Side-chain swaps in a minibinder against a DUF3240 domain-containing protein

The target is a DUF3240 domain-containing protein from the Telluria group.

Target sequence: MKPEPRFDTLLTLTLPAALEDDVLDFLLDHPQWAGGYTVTDAHGMGRGMRLSSTMEQVQGRRRSKQVAIAGQEESLRQLLAALAAQIPSSEVSYWLQPLTEFGRLA

Starting minibinder: GTIEFEVAGYRLRAIDDRTAEARDPAGNPVEFFWKRHERLVSFLVPEPDGSALRLSRLANGVRARRIRDPEEARARARRYAALQ

The two are predicted to dock like this:
């Protein structure tokens, strides 16, 4: 029997749209920490956010992206350290959540 | 402030928040899209075959990545333009 990695943690990044390409290309460059991700469009206002475009200022909401990455906690923490070194921004926030289970239906 | 970098033979300059320049390895001006967030800068240079080069200055270095799929290259260009 061949052991499979067990993903026990979900990392969610919230980031300005201007940094989407940078973060996604970072993930593609480091498959050892992140083999896949899901991107969701989002709009909102929170602590530390700034309204930067004319449309955001008219709407009173920030355009942002959420990137979700399942993985092992240690790998995701290494990913975060490397990401922070490469793309340091106070407008990127994250949280880590335990995963009850990760699997594929086939 | 002005941010300048070189990668893959290209010379890139983000002169201010609205003005930028890009030159290819031969020194010729090229068409490009670009974006800036704080001190992080990226340029997107379309190629004649429909691909594009993404040329970036990051906090700890520079990066070049080729976008080979023309549909993806066009979608990225539209996103850069929408950030203006």

Every structure here is a prediction, and every outcome is inferred from those models rather than measured.

The first mutant puts isoleucine in place of Ala59, in a binder loop, and is computed to be unfavorable. Alanine lies against target Gln86 and Pro88 and shares a backbone-to-backbone hydrogen bond with Gln86. Isoleucine keeps only the Pro88 contact, and losses elsewhere include the hydrogen bond from binder Ser42 to target Asp22. The branched side chain probably needs more room than this close approach allows. The starting sequence remains the working design.

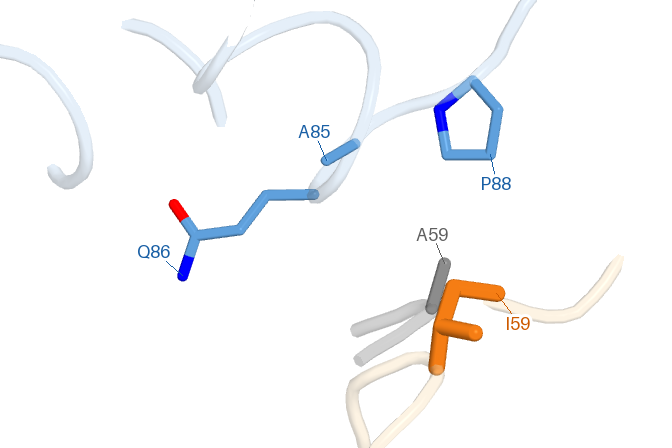
Isoleucine in place of Ala59 near target Gln86 and Pro88, with the old side chain gray, the new one orange and target residues blue. Here and below, any dashes link polar atoms that lie close in one sampled model; the text counts only contacts that most of the models share.

Isoleucine in place of Leu58, on the binder's sixth strand, is computed to be neutral. Either side chain rests against target Gln86, so rearranging the same hydrocarbon bulk seems to offer nothing new. Leucine stays.

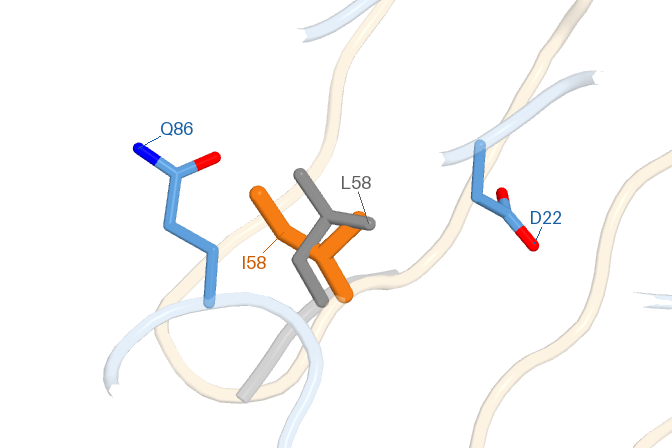
Isoleucine in place of Leu58, with target Asp22 and Gln86.

With lysine in place of Arg79, on the binder's helix, the computed result is about the same. The salt bridge moves from target Asp21 to its neighbor Glu20, apparently an even trade between acidic partners, and the swap is not kept.

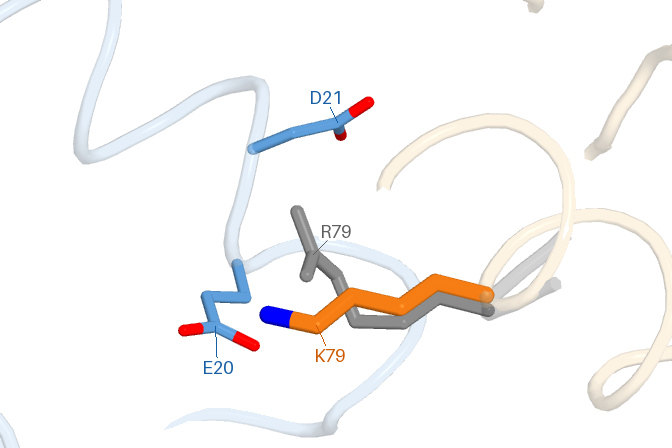
Lysine in place of Arg79, beside target Glu20 and Asp21.

Tyrosine in place of Arg76, on the same helix, also comes out neutral and is set aside. Arginine forms salt bridges with target Asp21 and Asp25, whereas tyrosine only grazes Asp21. Binder Arg54 also loses its bridge to target Asp22. New hydrogen bonds, from binder Glu38 to target Ser89 and from binder Arg63 to target Gln86, may make up the difference.

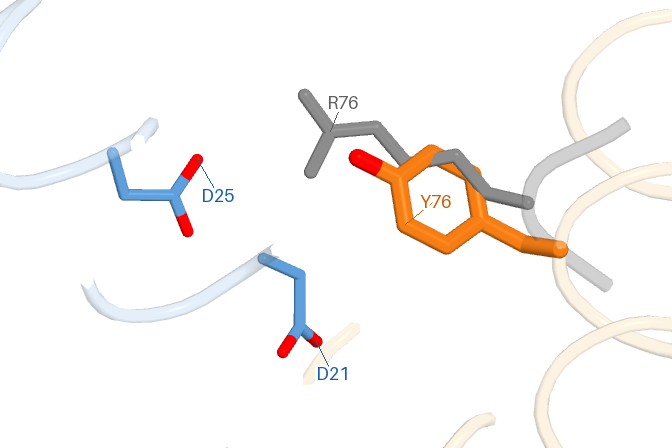
Tyrosine in place of Arg76, with target Asp21 and Asp25.

Lysine in place of Arg76 is computed to make no real difference. It preserves the salt bridge to target Asp21 but gives up Asp25, while binder Arg63 again gains a hydrogen bond to target Gln86. Arg76 stays, though neither substitution suggests that it is essential.

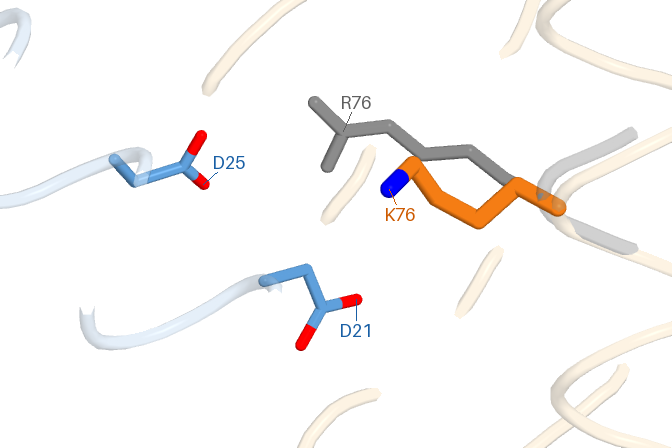
Lysine in place of Arg76, with target Asp21 and Asp25.

A mutant with alanine in place of Glu38, in a binder loop, is predicted to be neutral. The glutamate sits near target Glu91, so removing it might be expected to relieve charge repulsion. Alanine makes no lasting contact, however, and binder His37 shifts its hydrogen bond from target Glu91 to Ser89. Any relief appears small or offset, and the working design is unchanged.

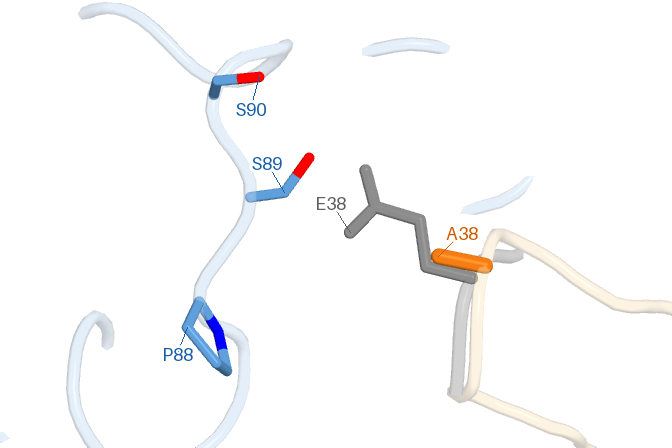
Alanine in place of Glu38, near target Pro88, Ser89 and Ser90.

Lysine in place of Arg63, on the binder's seventh strand, is computed to be favorable. Both residues form a salt bridge with target Asp29, so the contacts do not explain the gain. Lysine's compact charged tip might fit more easily than arginine's broad guanidinium group, but that is conjecture. Lys63 enters the working design.

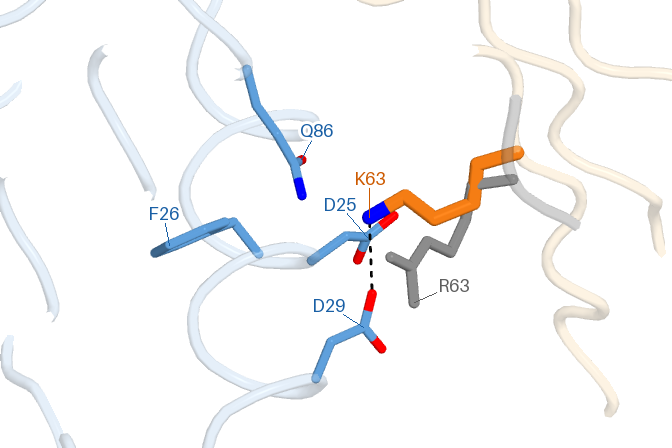
Lysine in place of Arg63, among target Asp25, Phe26, Asp29 and Gln86.

On that background, aspartate in place of Asn60, in a binder loop, leaves the prediction essentially level. Asparagine touches target Ala85 and Gln86, while the similarly sized aspartate touches only Gln86. The hydrogen bond from binder His37 to target Glu91 also disappears. The added charge finds no partner, and the swap is dropped.

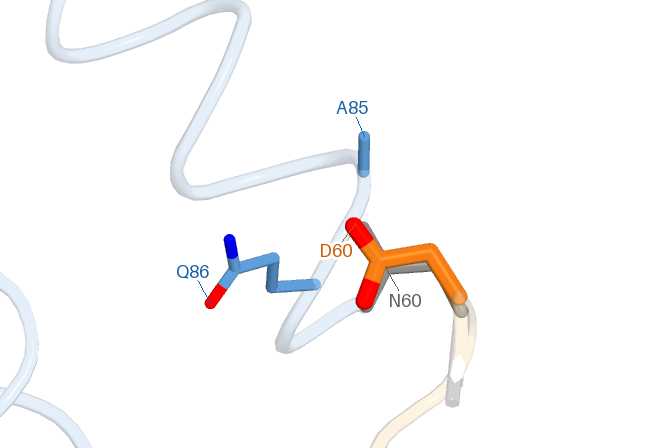
Aspartate in place of Asn60, next to target Ala85 and Gln86.

Isoleucine in place of Leu40, on the binder's fifth strand, is computed to be neutral. Leucine meets target Ile87, and isoleucine reaches Leu19 as well. Both suit this hydrophobic patch, but the wider contact brings no clear advantage here, so the working design keeps leucine.

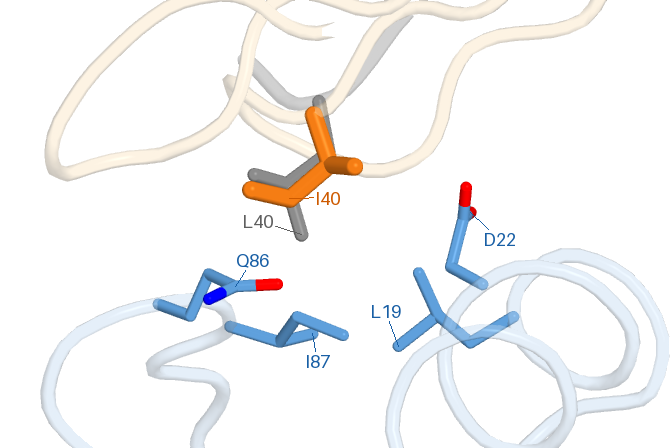
Isoleucine in place of Leu40, with target Leu19 and Ile87.

Tyrosine in place of Leu58 is computed to be favorable by a large margin. From the binder's sixth strand, leucine reaches only target Gln86. Tyrosine holds that contact, extends over Ile87 and Asp22, and forms a hydrogen bond with Asp22. Its ring offers a broad packing surface and its hydroxyl can donate to a carboxylate, which plausibly explains why it helps where isoleucine does not. The gain comes even though binder Lys35 and Leu83 lose packing against target Ala18 and Ala17, respectively. Tyr58 is carried forward with Lys63.

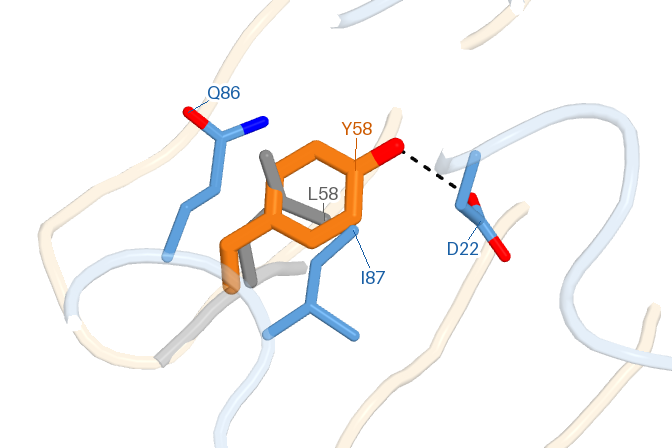
Tyrosine in place of Leu58, with target Asp22, Gln86 and Ile87.

The next mutant combines isoleucine in place of Leu40 with asparagine in place of Arg54, and the pair is computed to be favorable. Binder Ile40 again adds target Leu19 to the Ile87 contact. On the binder's sixth strand, Arg54 has salt bridges to target Asp22 and Asp25 and a hydrogen bond to the Asp21 backbone, all of which give way to a faint contact between asparagine and Asp25.

The contacts do not show why such a loss accompanies an improvement. Perhaps the arginine is dispensable once binder Tyr58 also engages target Asp22. The isoleucine swap is neutral alone, but that comparison lacks Tyr58, and asparagine is not tried separately, so neither can claim the credit. Both join the working design.

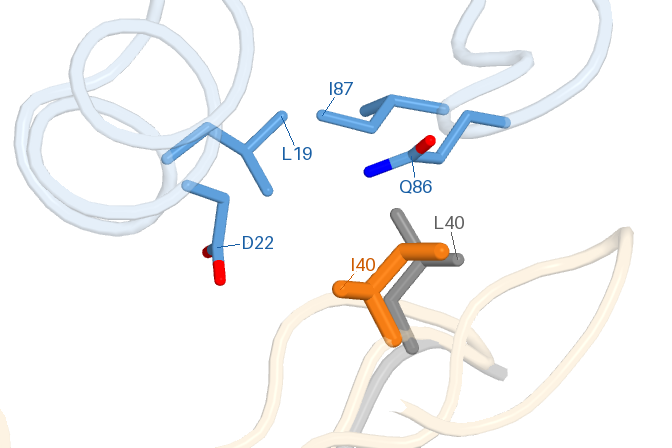
Isoleucine in place of Leu40, among target Leu19, Asp22, Gln86 and Ile87.

Histidine in place of Arg65, together with methionine in place of Leu83, produces no appreciable computed change. On the binder's seventh strand, histidine still leans on target Asp25 but lacks arginine's salt bridges to Asp25 and Asp29 and its hydrogen bond to the Asp25 backbone. On the binder's helix, methionine covers target Ala18 as leucine does. Neither swap is retained.

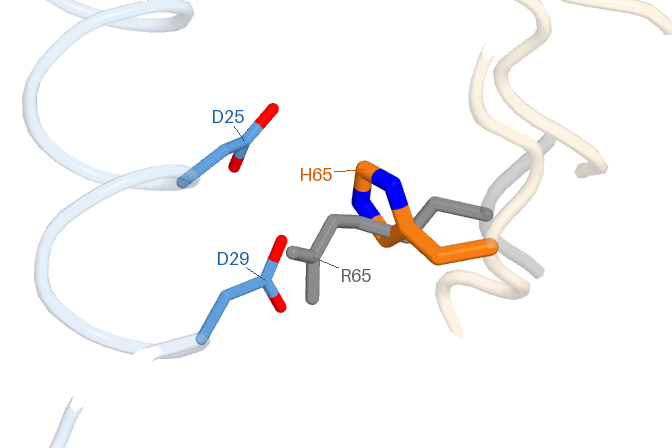
Histidine in place of Arg65, with target Asp25 and Asp29.

Glutamate in place of His37, on the binder's fourth strand, is computed to be neutral. Histidine nestles against target Pro16, Ala18 and Leu19 and hydrogen bonds to Glu91. Glutamate keeps only Pro16 and Leu19 of these partners but finds a salt bridge with target Arg62, which may compensate. Histidine stays.

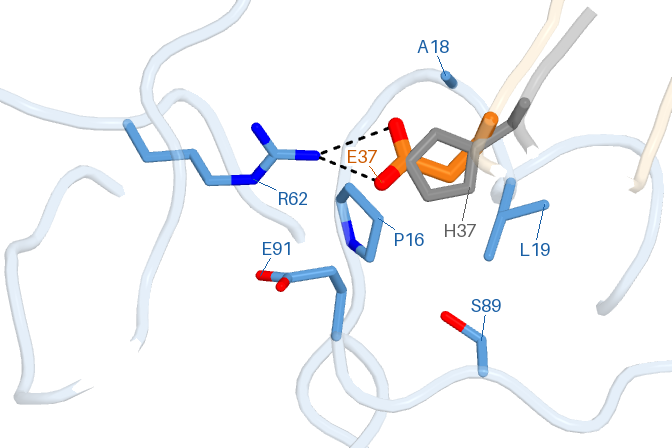
Glutamate in place of His37, with target Pro16, Ala18, Leu19, Arg62 and Glu91.

The prediction also holds steady for asparagine in place of Arg65. This shorter, uncharged binder residue hardly reaches target Asp25 and forfeits the salt bridges to Asp25 and Asp29. As the histidine mutant also suggests, those bridges may contribute little, perhaps because water competes well for surface charges. The swap is left out.

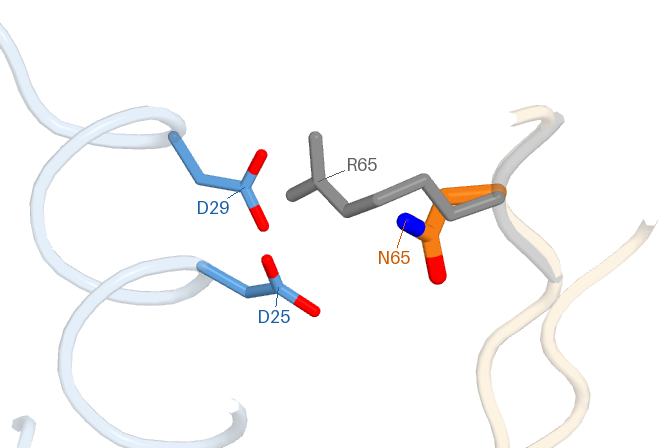
Asparagine in place of Arg65, near target Asp25 and Asp29.

Leucine in place of Lys35, on the binder's fourth strand, is computed to be neither favorable nor unfavorable. Lysine pairs with target Asp22 and hydrogen bonds to the Ala18 backbone, while leucine merely brushes Ala18. New packing of binder Glu38 against target Ser89, and of binder Leu83 against target Ala17, may cushion the loss. Lysine remains.

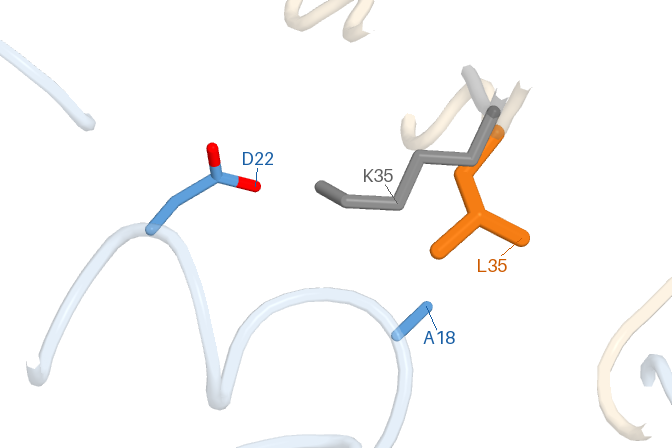
Leucine in place of Lys35, with target Ala18 and Asp22.

Asparagine in place of Ser56 plus methionine in place of Lys63 is computed to be neutral, and neither is adopted. On the binder's sixth strand, serine and asparagine alike have only marginal contact with target Asp22. Methionine gives up the salt bridge to target Asp29 and just skims Asp29 and Gln86. Unless the swaps offset each other, a charge at binder position 63 appears optional.

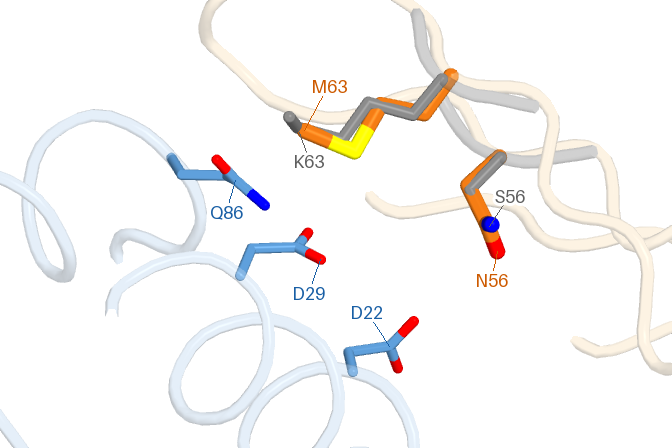
Methionine in place of Lys63 and asparagine in place of Ser56, with target Asp22, Asp29 and Gln86.

The best design overall carries Ile40, Asn54, Tyr58 and Lys63. It is computed to be far more favorable than the start, and its interface is predicted with confidence.

Final minibinder: GTIEFEVAGYRLRAIDDRTAEARDPAGNPVEFFWKRHERIVSFLVPEPDGSALNLSRYANGVKARRIRDPEEARARARRYAALQ

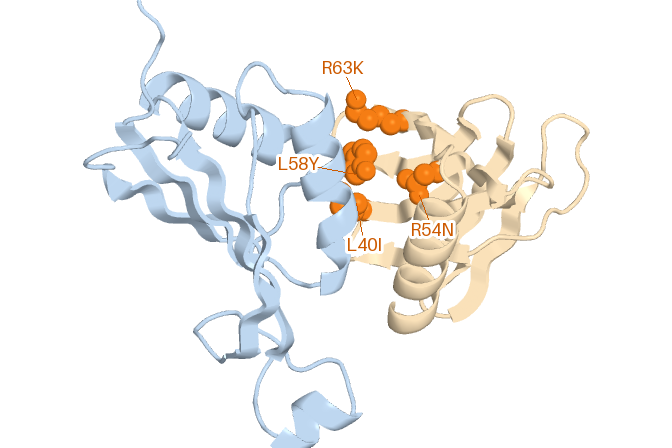
The whole final complex, with the target pale blue, the binder pale orange and the side chains that differ from the start as orange spheres.

The predictions favor a binder that covers the target's hydrophobic patch at Leu19 and Ile87 while offering hydrogen bonds to nearby Asp22. The clearest preference is for tyrosine at binder position 58, where one side chain spans target Asp22, Gln86 and Ile87. Around it, the best model has aliphatic Ile40 on the hydrophobic patch, His37 against target Pro16, Ala18 and Leu19, and Ser42 hydrogen bonding to target Asp22. Ile40 is favored in combination with a short, uncharged asparagine at binder position 54.

Along the target's acidic stretch of Asp21, Asp22, Asp25 and Asp29, the best model keeps basic residues at binder positions 35, 63, 65, 76 and 79, with lysine preferred to arginine at 63. Several of these charges can be removed in separate mutants with little computed effect, so maximizing salt bridges looks like a poor guide. The thing to avoid, judging from isoleucine, is branched bulk at binder position 59, where the predictions favor a small alanine that lets the loop hydrogen bond to the backbone of target Gln86.